# Fitting a nanobody to the surface of YjqA

How does a binder cover greasy side chains without stranding the charged ones beside them? Burying nonpolar surface is favorable, but a polar group that loses its water needs a new partner. This site on YjqA, an uncharacterized protein from Bacillus subtilis, presents both kinds of chemistry to a nanobody. Nothing here is measured: every structure and outcome is a computed prediction.

Target sequence: MGFIDGLLGNASTLSTAAVQEELAHILLEGEKVEAAFKLVRDLIVFTDKRLILVDKQGITGKKTEFQSIPYKSISRFSVETAGRFDLDSELKIWISGAELPAVSKQFKKDESIYDIQKVLAAVCM

Starting nanobody: QLQLVESGGGLVQAGGSMRLSCAASRNIRFDTMGWHRQAPGKQRELVAKIWLVLTDYADSVKGRFTISRDNTKNTVYLQMNSLKVEDTAVYYCAAYDSSGDVDYWGQGTQVTVSS

Predicted complex (target, then binder):
Amino acid sequence: MGFIDGLLGNASTLSTAAVQEELAHILLEGEKVEAAFKLVRDLIVFTDKRLILVDKQGITGKKTEFQSIPYKSISRFSVETAGRFDLDSELKIWISGAELPAVSKQFKKDESIYDIQKVLAAVCM
Amino acid sequence: QLQLVESGGGLVQAGGSMRLSCAASRNIRFDTMGWHRQAPGKQRELVAKIWLVLTDYADSVKGRFTISRDNTKNTVYLQMNSLKVEDTAVYYCAAYDSSGDVDYWGQGTQVTVSS
Repeated sequence: MGFIDGLLGNASTLSTAAVQEELAHILLEGEKVEAAFKLVRDLIVFTDKRLILVDKQGITGKKTEFQSIPYKSISRFSVETAGRFDLDSELKIWISGAELPAVSKQFKKDESIYDIQKVLAAVCM
Repeated sequence: QLQLVESGGGLVQAGGSMRLSCAASRNIRFDTMGWHRQAPGKQRELVAKIWLVLTDYADSVKGRFTISRDNTKNTVYLQMNSLKVEDTAVYYCAAYDSSGDVDYWGQGTQVTVSS
């Protein structure tokens, strides 16, 4: 069981056991899902080895992209909080050598973006 | 394989503080680690867990206990403050597998809180 399941009661936070099963065909043997966060249609998954972005594409969501980002390849990340007139926060992640963000994701007003930022800081430092 | 060795237990007066240490035999930076305890006549219960910077605590210890770690020493700590007699137990360090079950236990260290 992943760590974050028991703490948050946050609608944006997912059961790591459920995510572990959903991603079984992507995960290495012995690879552990440690935290998972749900966006509108996407998942942000932290394992003991890498960051996995699950992007559900198409109108029906039948196409799924799995983007694996080694923690060492993350060069910079930013969080833009919701302003007075903005409802959403934004997370951006860059990988080494890229001019544009490899990841740009919108969040609703939700405390999980700060947990994600803290995890990113911990895995990158 | 992973070996976990607890230290720092002993006798302490109620209201006092104590810090437990758990030394791991390998790098545990990305591992989920935790502390459990077993009081006489009771089942072993989760006390605290840590993964990277994320922590979780049993309700009975929130605000009094702090789990932390030092990755340079491959060591996990449990700082126990405002100790109560009911905190008396054997404290076990744990590392978890991908299913969320404990994969490795330490030998345990006795903590005794006297009134």

Residues are numbered sequentially along each chain, not by an antibody scheme. Each trial mutates the template, meaning the best design so far. At first this is the starting nanobody, which cannot be placed reliably on the target.

## The binding loops

Q: Binder L54, in CDR2, has no known partner on the target. What does L54I do to predicted affinity?

A: It leaves it as poor as before. Moving the side chain's branch point yields no dependable binding mode, and the template stays.

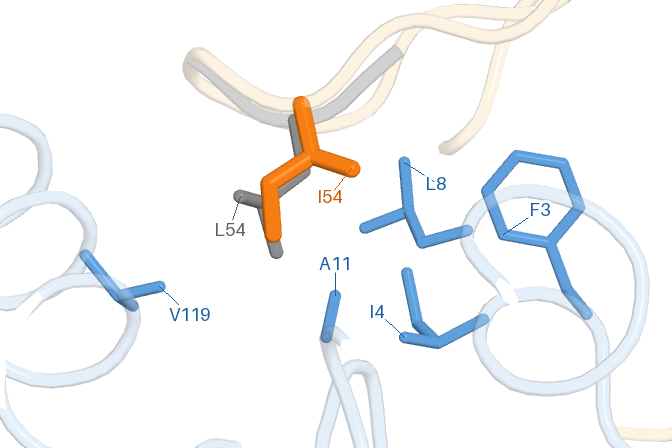
L54I, with the old side chain in gray, the new one in orange, and target F3, I4, L8, A11 and V119 in blue. Here and below, any dashes link polar atoms that lie close in one sampled model; the discussion ignores those that don't recur across predictions.

Q: Binder G100, in CDR3, is likewise unplaced. Does G100D cost us anything in modelled binding?

A: There is no predicted cost, but no gain either. With the added carboxylate the placement remains uncertain, and the mutation is dropped.

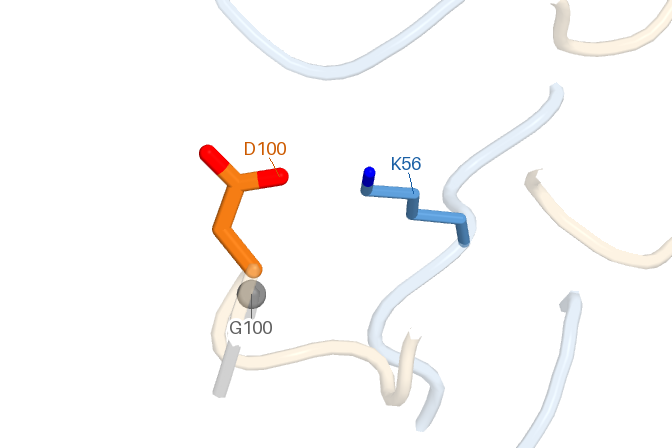
G100D near target K56, with the old binder laid onto the new pose.

Q: Binder F30 in CDR1 and V53 in CDR2 have no trustworthy contacts. If we make F30R and V53Y, do we lose predicted affinity?

A: No, the prediction is equally poor. These more polar side chains do not settle the nanobody, and neither is kept.

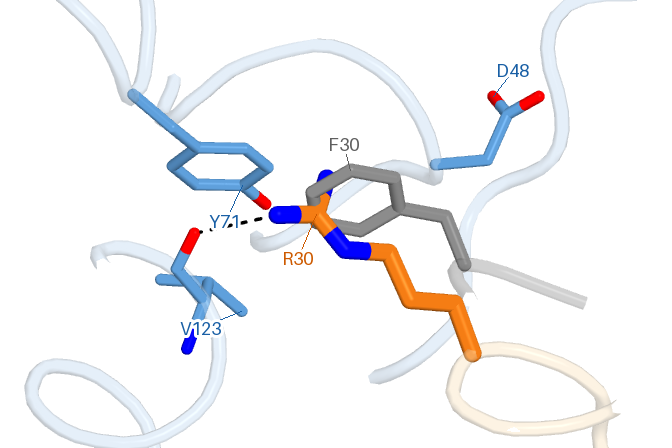
F30R with target D48, Y71 and V123.

Q: Binder F30 and T32, both in CDR1, also lack defined partners. Do F30L and T32S damage modelled binding?

A: They don't; predicted binding improves greatly, and this design becomes the template. Binder L30 rests against target Y71, while binder S32 hydrogen-bonds to target K32 and E34. Smaller side chains may let the loop seat itself, though the credit cannot be divided between the mutations.

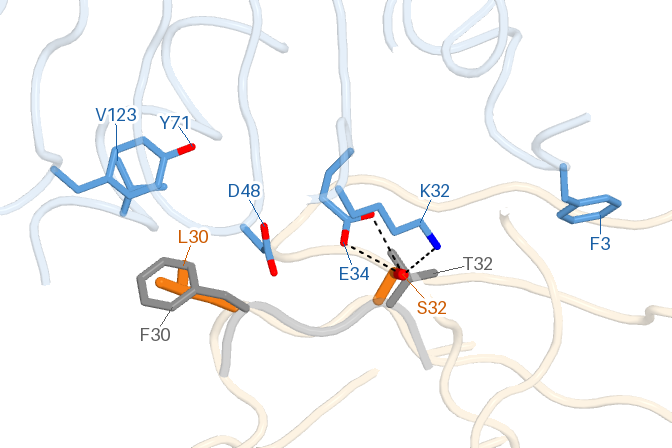
F30L and T32S with target F3, K32, E34, D48, Y71 and V123.

## CDR1 and the far end of CDR2

Q: Binder R29, in CDR1, hydrogen-bonds to the backbone of target A122 and V123. What does R29V do to expected affinity?

A: It probably reduces it, so R29 stays. V29 finds no lasting partner, presumably because valine is short and its side chain cannot donate hydrogen bonds. Elsewhere, binder L30 meets target D48, binder L46 meets target L7, and binder D31 forms a salt bridge with target K32, apparently without making up the loss.

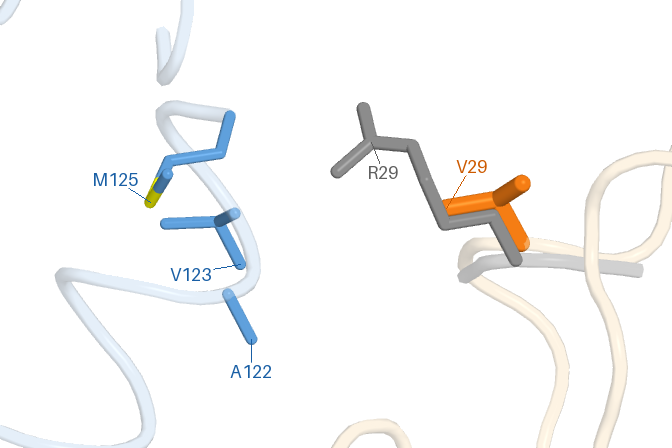
R29V with target A122, V123 and M125.

Q: Binder A58, in CDR2, only grazes target F3. Does A58I cost us anything in predicted binding?

A: No, predicted binding roughly holds, and the template is unchanged. I58 makes no persistent contact. Binder S32 and K49 now reach target M1, and binder L46 reaches target I4, while binder K49 leaves target F3 and binder L52 leaves target V123. Position 58 seems peripheral, and these shifts may cancel out.

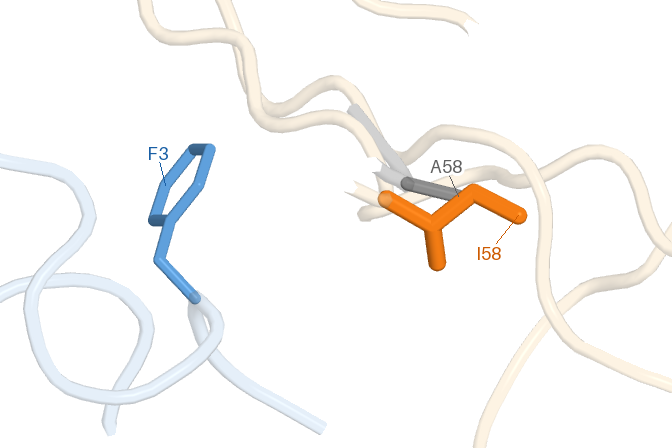
A58I with target F3.

Q: In CDR1, binder L30 lies against target Y71, while binder D31 has no stable partner. If we make L30F and D31T, do we lose predicted affinity?

A: Yes, computed affinity falls, and both are discarded. F30 touches target D48, Y71 and V123, and binder T31 stays free. New hydrogen bonds reach target M1, K32 and M125, but binder S32 loses its bond to target E34, and binder L52 and S98 lose target V123 and G30, respectively. The bulkier ring may gain contacts at its neighbors' expense, although D31T could also contribute.

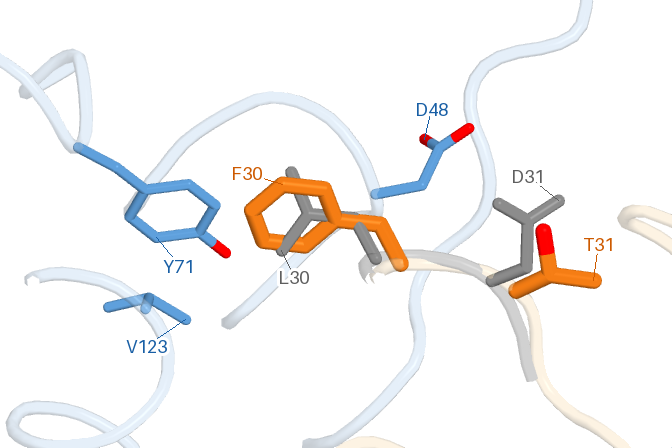
L30F and D31T with target D48, Y71 and V123.

## The target's strands and C-terminal helix

Q: Binder L54, in CDR2, leans on V119 in the target's C-terminal helix. Does L54H damage modelled binding?

A: It does; predicted binding suffers badly, and L54 stays. The nanobody can no longer be placed with confidence. Histidine's polar ring is probably a poor substitute for leucine against a valine.

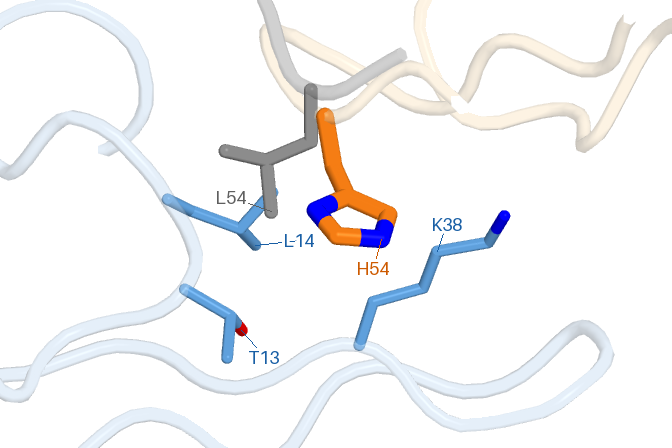
L54H near target T13, L14 and K38, with the old binder laid onto the new pose.

Q: Binder S32 hydrogen-bonds to target K32 and E34, while binder G100 makes no regular contact. What do S32T and G100D do to predicted affinity?

A: They reduce it sharply, leaving no reliable binding mode, and neither is kept. Threonine retains the hydroxyl, but its extra methyl may crowd this polar spot, which would fit the poor showing of the earlier T32 designs. Replacing a flexible glycine with a charged residue could also be responsible.

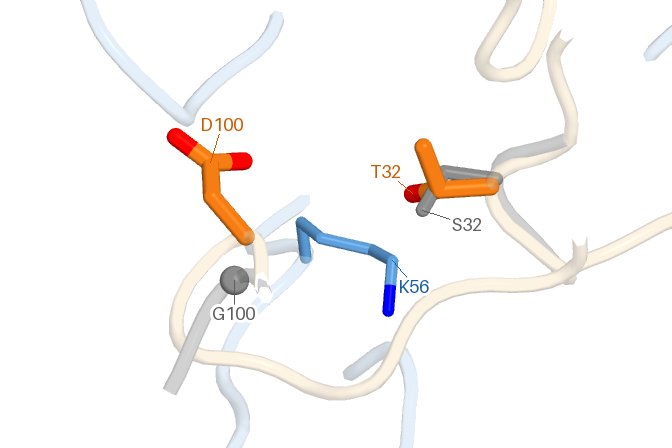
S32T and G100D with target K56, the old binder laid onto the new pose.

Q: Binder R29 still reaches the backbone of target A122 and V123. Does R29I cost us anything in computed binding?

A: Yes, predicted binding weakens, and the template stays. I29 merely brushes target A122, and binder S98 loses target G30. The salt bridge from binder D31 to target K32 reappears, and binder L30 and K49 pick up target D48 and L7, respectively. As with valine, a branched hydrocarbon seems unable to replace a long hydrogen-bond donor.

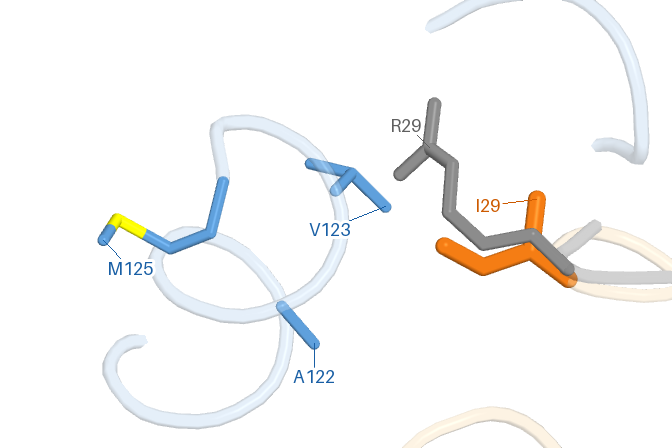
R29I with target A122, V123 and M125.

Q: Binder W51, in CDR2, spreads across target E34, A35, F46 and V119. If we make W51N, do we lose expected affinity?

A: Yes, predicted affinity falls steeply, so W51 is retained. No convincing placement survives. The broad indole ring spans the target's strands and helix, and small, polar asparagine probably cannot fill that space.

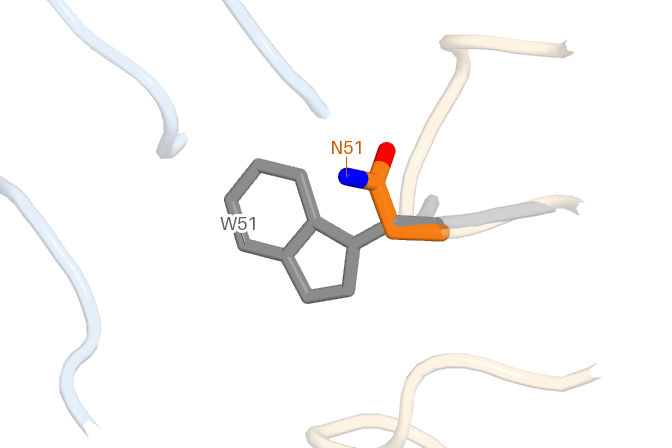
W51N with the old binder laid onto the new pose and no target residue close enough to draw.

Q: Binder S32 bonds to target K32 and E34, and binder V53 sits against target K118. Do S32Y and V53Y damage modelled binding?

A: They do; predicted binding suffers severely, and both are dropped. The nanobody again has no dependable position. Tyrosine may be too large for the place serine occupies, but a poor fit at position 53 is also possible.

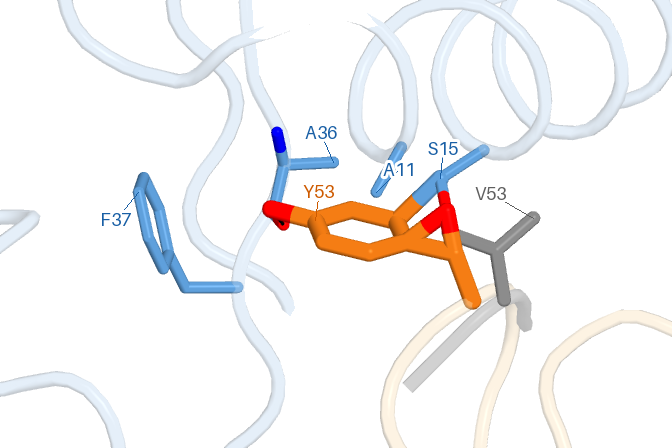
V53Y near target A11, S15, A36 and F37, with the old binder laid onto the new pose.

## The target's loops and helix tip

Q: Binder S98, in CDR3, nestles against G30 and K32 in a target loop. What does S98R do to predicted affinity?

A: It reduces it, and S98 stays. R98 keeps target K32 but loses target G30. Binder R29, L30 and D31 gain contacts with target M125, D48 and K32, respectively. Arginine may be too bulky to lie close to this loop, and it brings a positive charge beside a lysine.

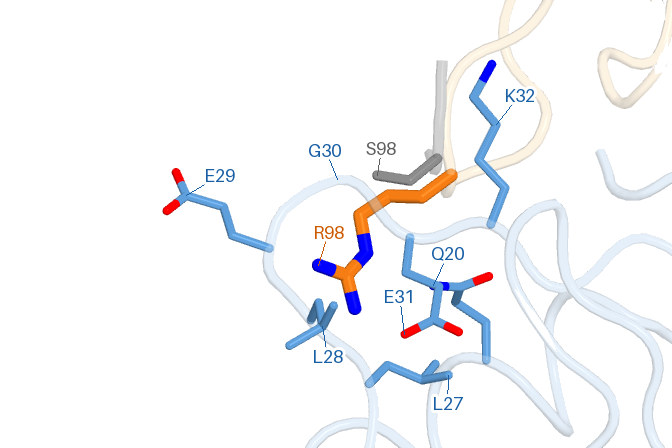
S98R with target Q20 and L27 through K32.

Q: Binder L30 contacts target Y71, while binder D103, in CDR3, has no consistent partner. Do L30F and D103I cost us anything in modelled binding?

A: Yes, predicted binding declines, and neither is kept. F30 only skims target A122, and binder I103 remains unengaged. Binder R29 trades target V123 for M125, and binder L46 gains target M1 and L7. Once again binder S32 loses target E34 and binder L52 loses target V123. That repetition casts suspicion on phenylalanine, although neither trial tests it alone.

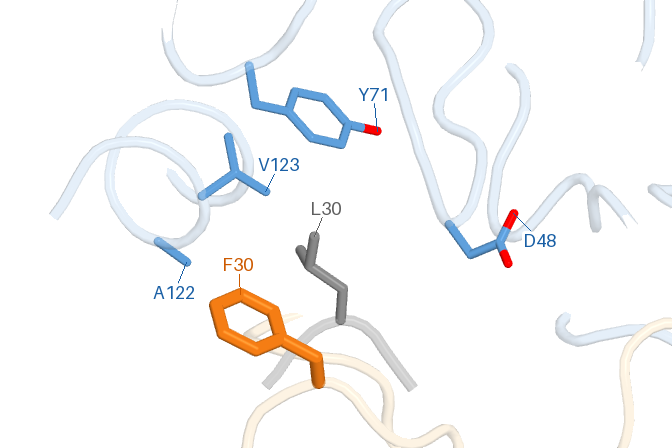
L30F with target D48, Y71, A122 and V123.

Q: Binder R29 donates hydrogen bonds to the backbone of target A122 and V123, at the helix tip. If we make R29K, do we lose predicted affinity?

A: No, we gain it in the prediction, and this design becomes the template. K29 lies along target V123 and hydrogen-bonds to the backbone of target M125, while binder L30 adds target D48. Unlike valine and isoleucine, lysine preserves reach and positive charge, which likely suit the exposed oxygens at the chain's end. The contacts do not fully explain its edge over arginine, which also reaches target M125 in less favored designs.

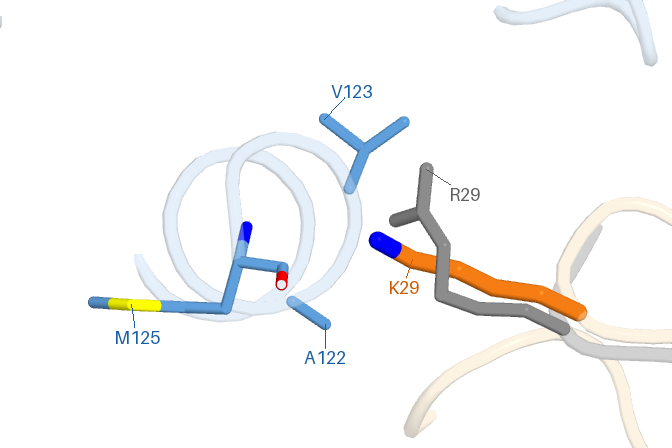
R29K with target A122, V123 and M125.

Q: Binder L52, in CDR2, presses against target A122 and V123. Does L52V damage modelled binding?

A: It doesn't; predicted binding improves, and the mutation joins the template. V52 keeps only target A122, but binder L30 and W51 now both reach target V123. The shorter side chain probably makes room for them to close in on the helix.

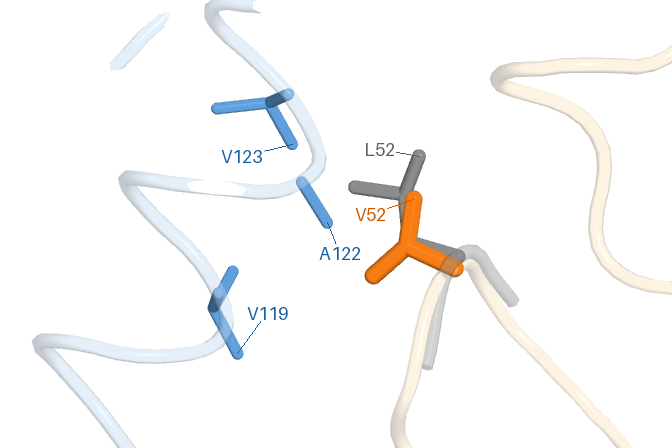
L52V with target V119, A122 and V123.

## The whole interface

The best design carries R29K, F30L, T32S and L52V. It is predicted to bind far better than the starting nanobody, with moderate confidence in the modelled interface.

Final nanobody: QLQLVESGGGLVQAGGSMRLSCAASRNIKLDSMGWHRQAPGKQRELVAKIWVVLTDYADSVKGRFTISRDNTKNTVYLQMNSLKVEDTAVYYCAAYDSSGDVDYWGQGTQVTVSS

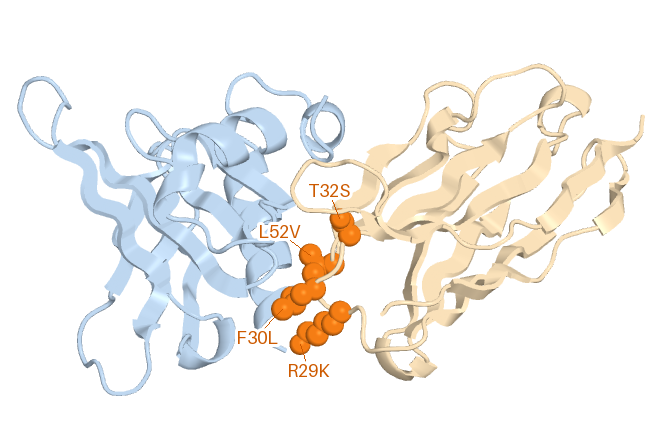
The final complex, with the target in pale blue, the binder in pale orange, and the side chains that differ from the start as orange spheres.

What does YjqA want from a binder? The predictions favor a nonpolar core built from CDR2. Binder W51 supplies a large aromatic surface against target F3, E34, A35, F46, V119 and V123. Binder V52, V53 and L54 line the target helix at K118, V119 and A122, with valine preferred to leucine at position 52. Binder K49 and D56 add contacts with target F3 and G6, though no trial tests them.

Around that core, the predictions favor a long, positive side chain at binder position 29, with lysine the best of those tried, reaching the backbone of target M125. They favor binder L30 against target D48, Y71 and V123, together with binder S32 offering a small hydroxyl to target E34. Small S98 on the binder suits the target loop at G30 and K32.

They argue against polar replacements for binder W51 and L54, branched hydrocarbons at 29, and arginine at 98. Phenylalanine at 30, anything larger than serine at 32, and tyrosine at 53 are also suspect, though that evidence comes from paired mutations. Extra contacts alone are a poor guide, since several designs gain a salt bridge and still fare worse in the prediction.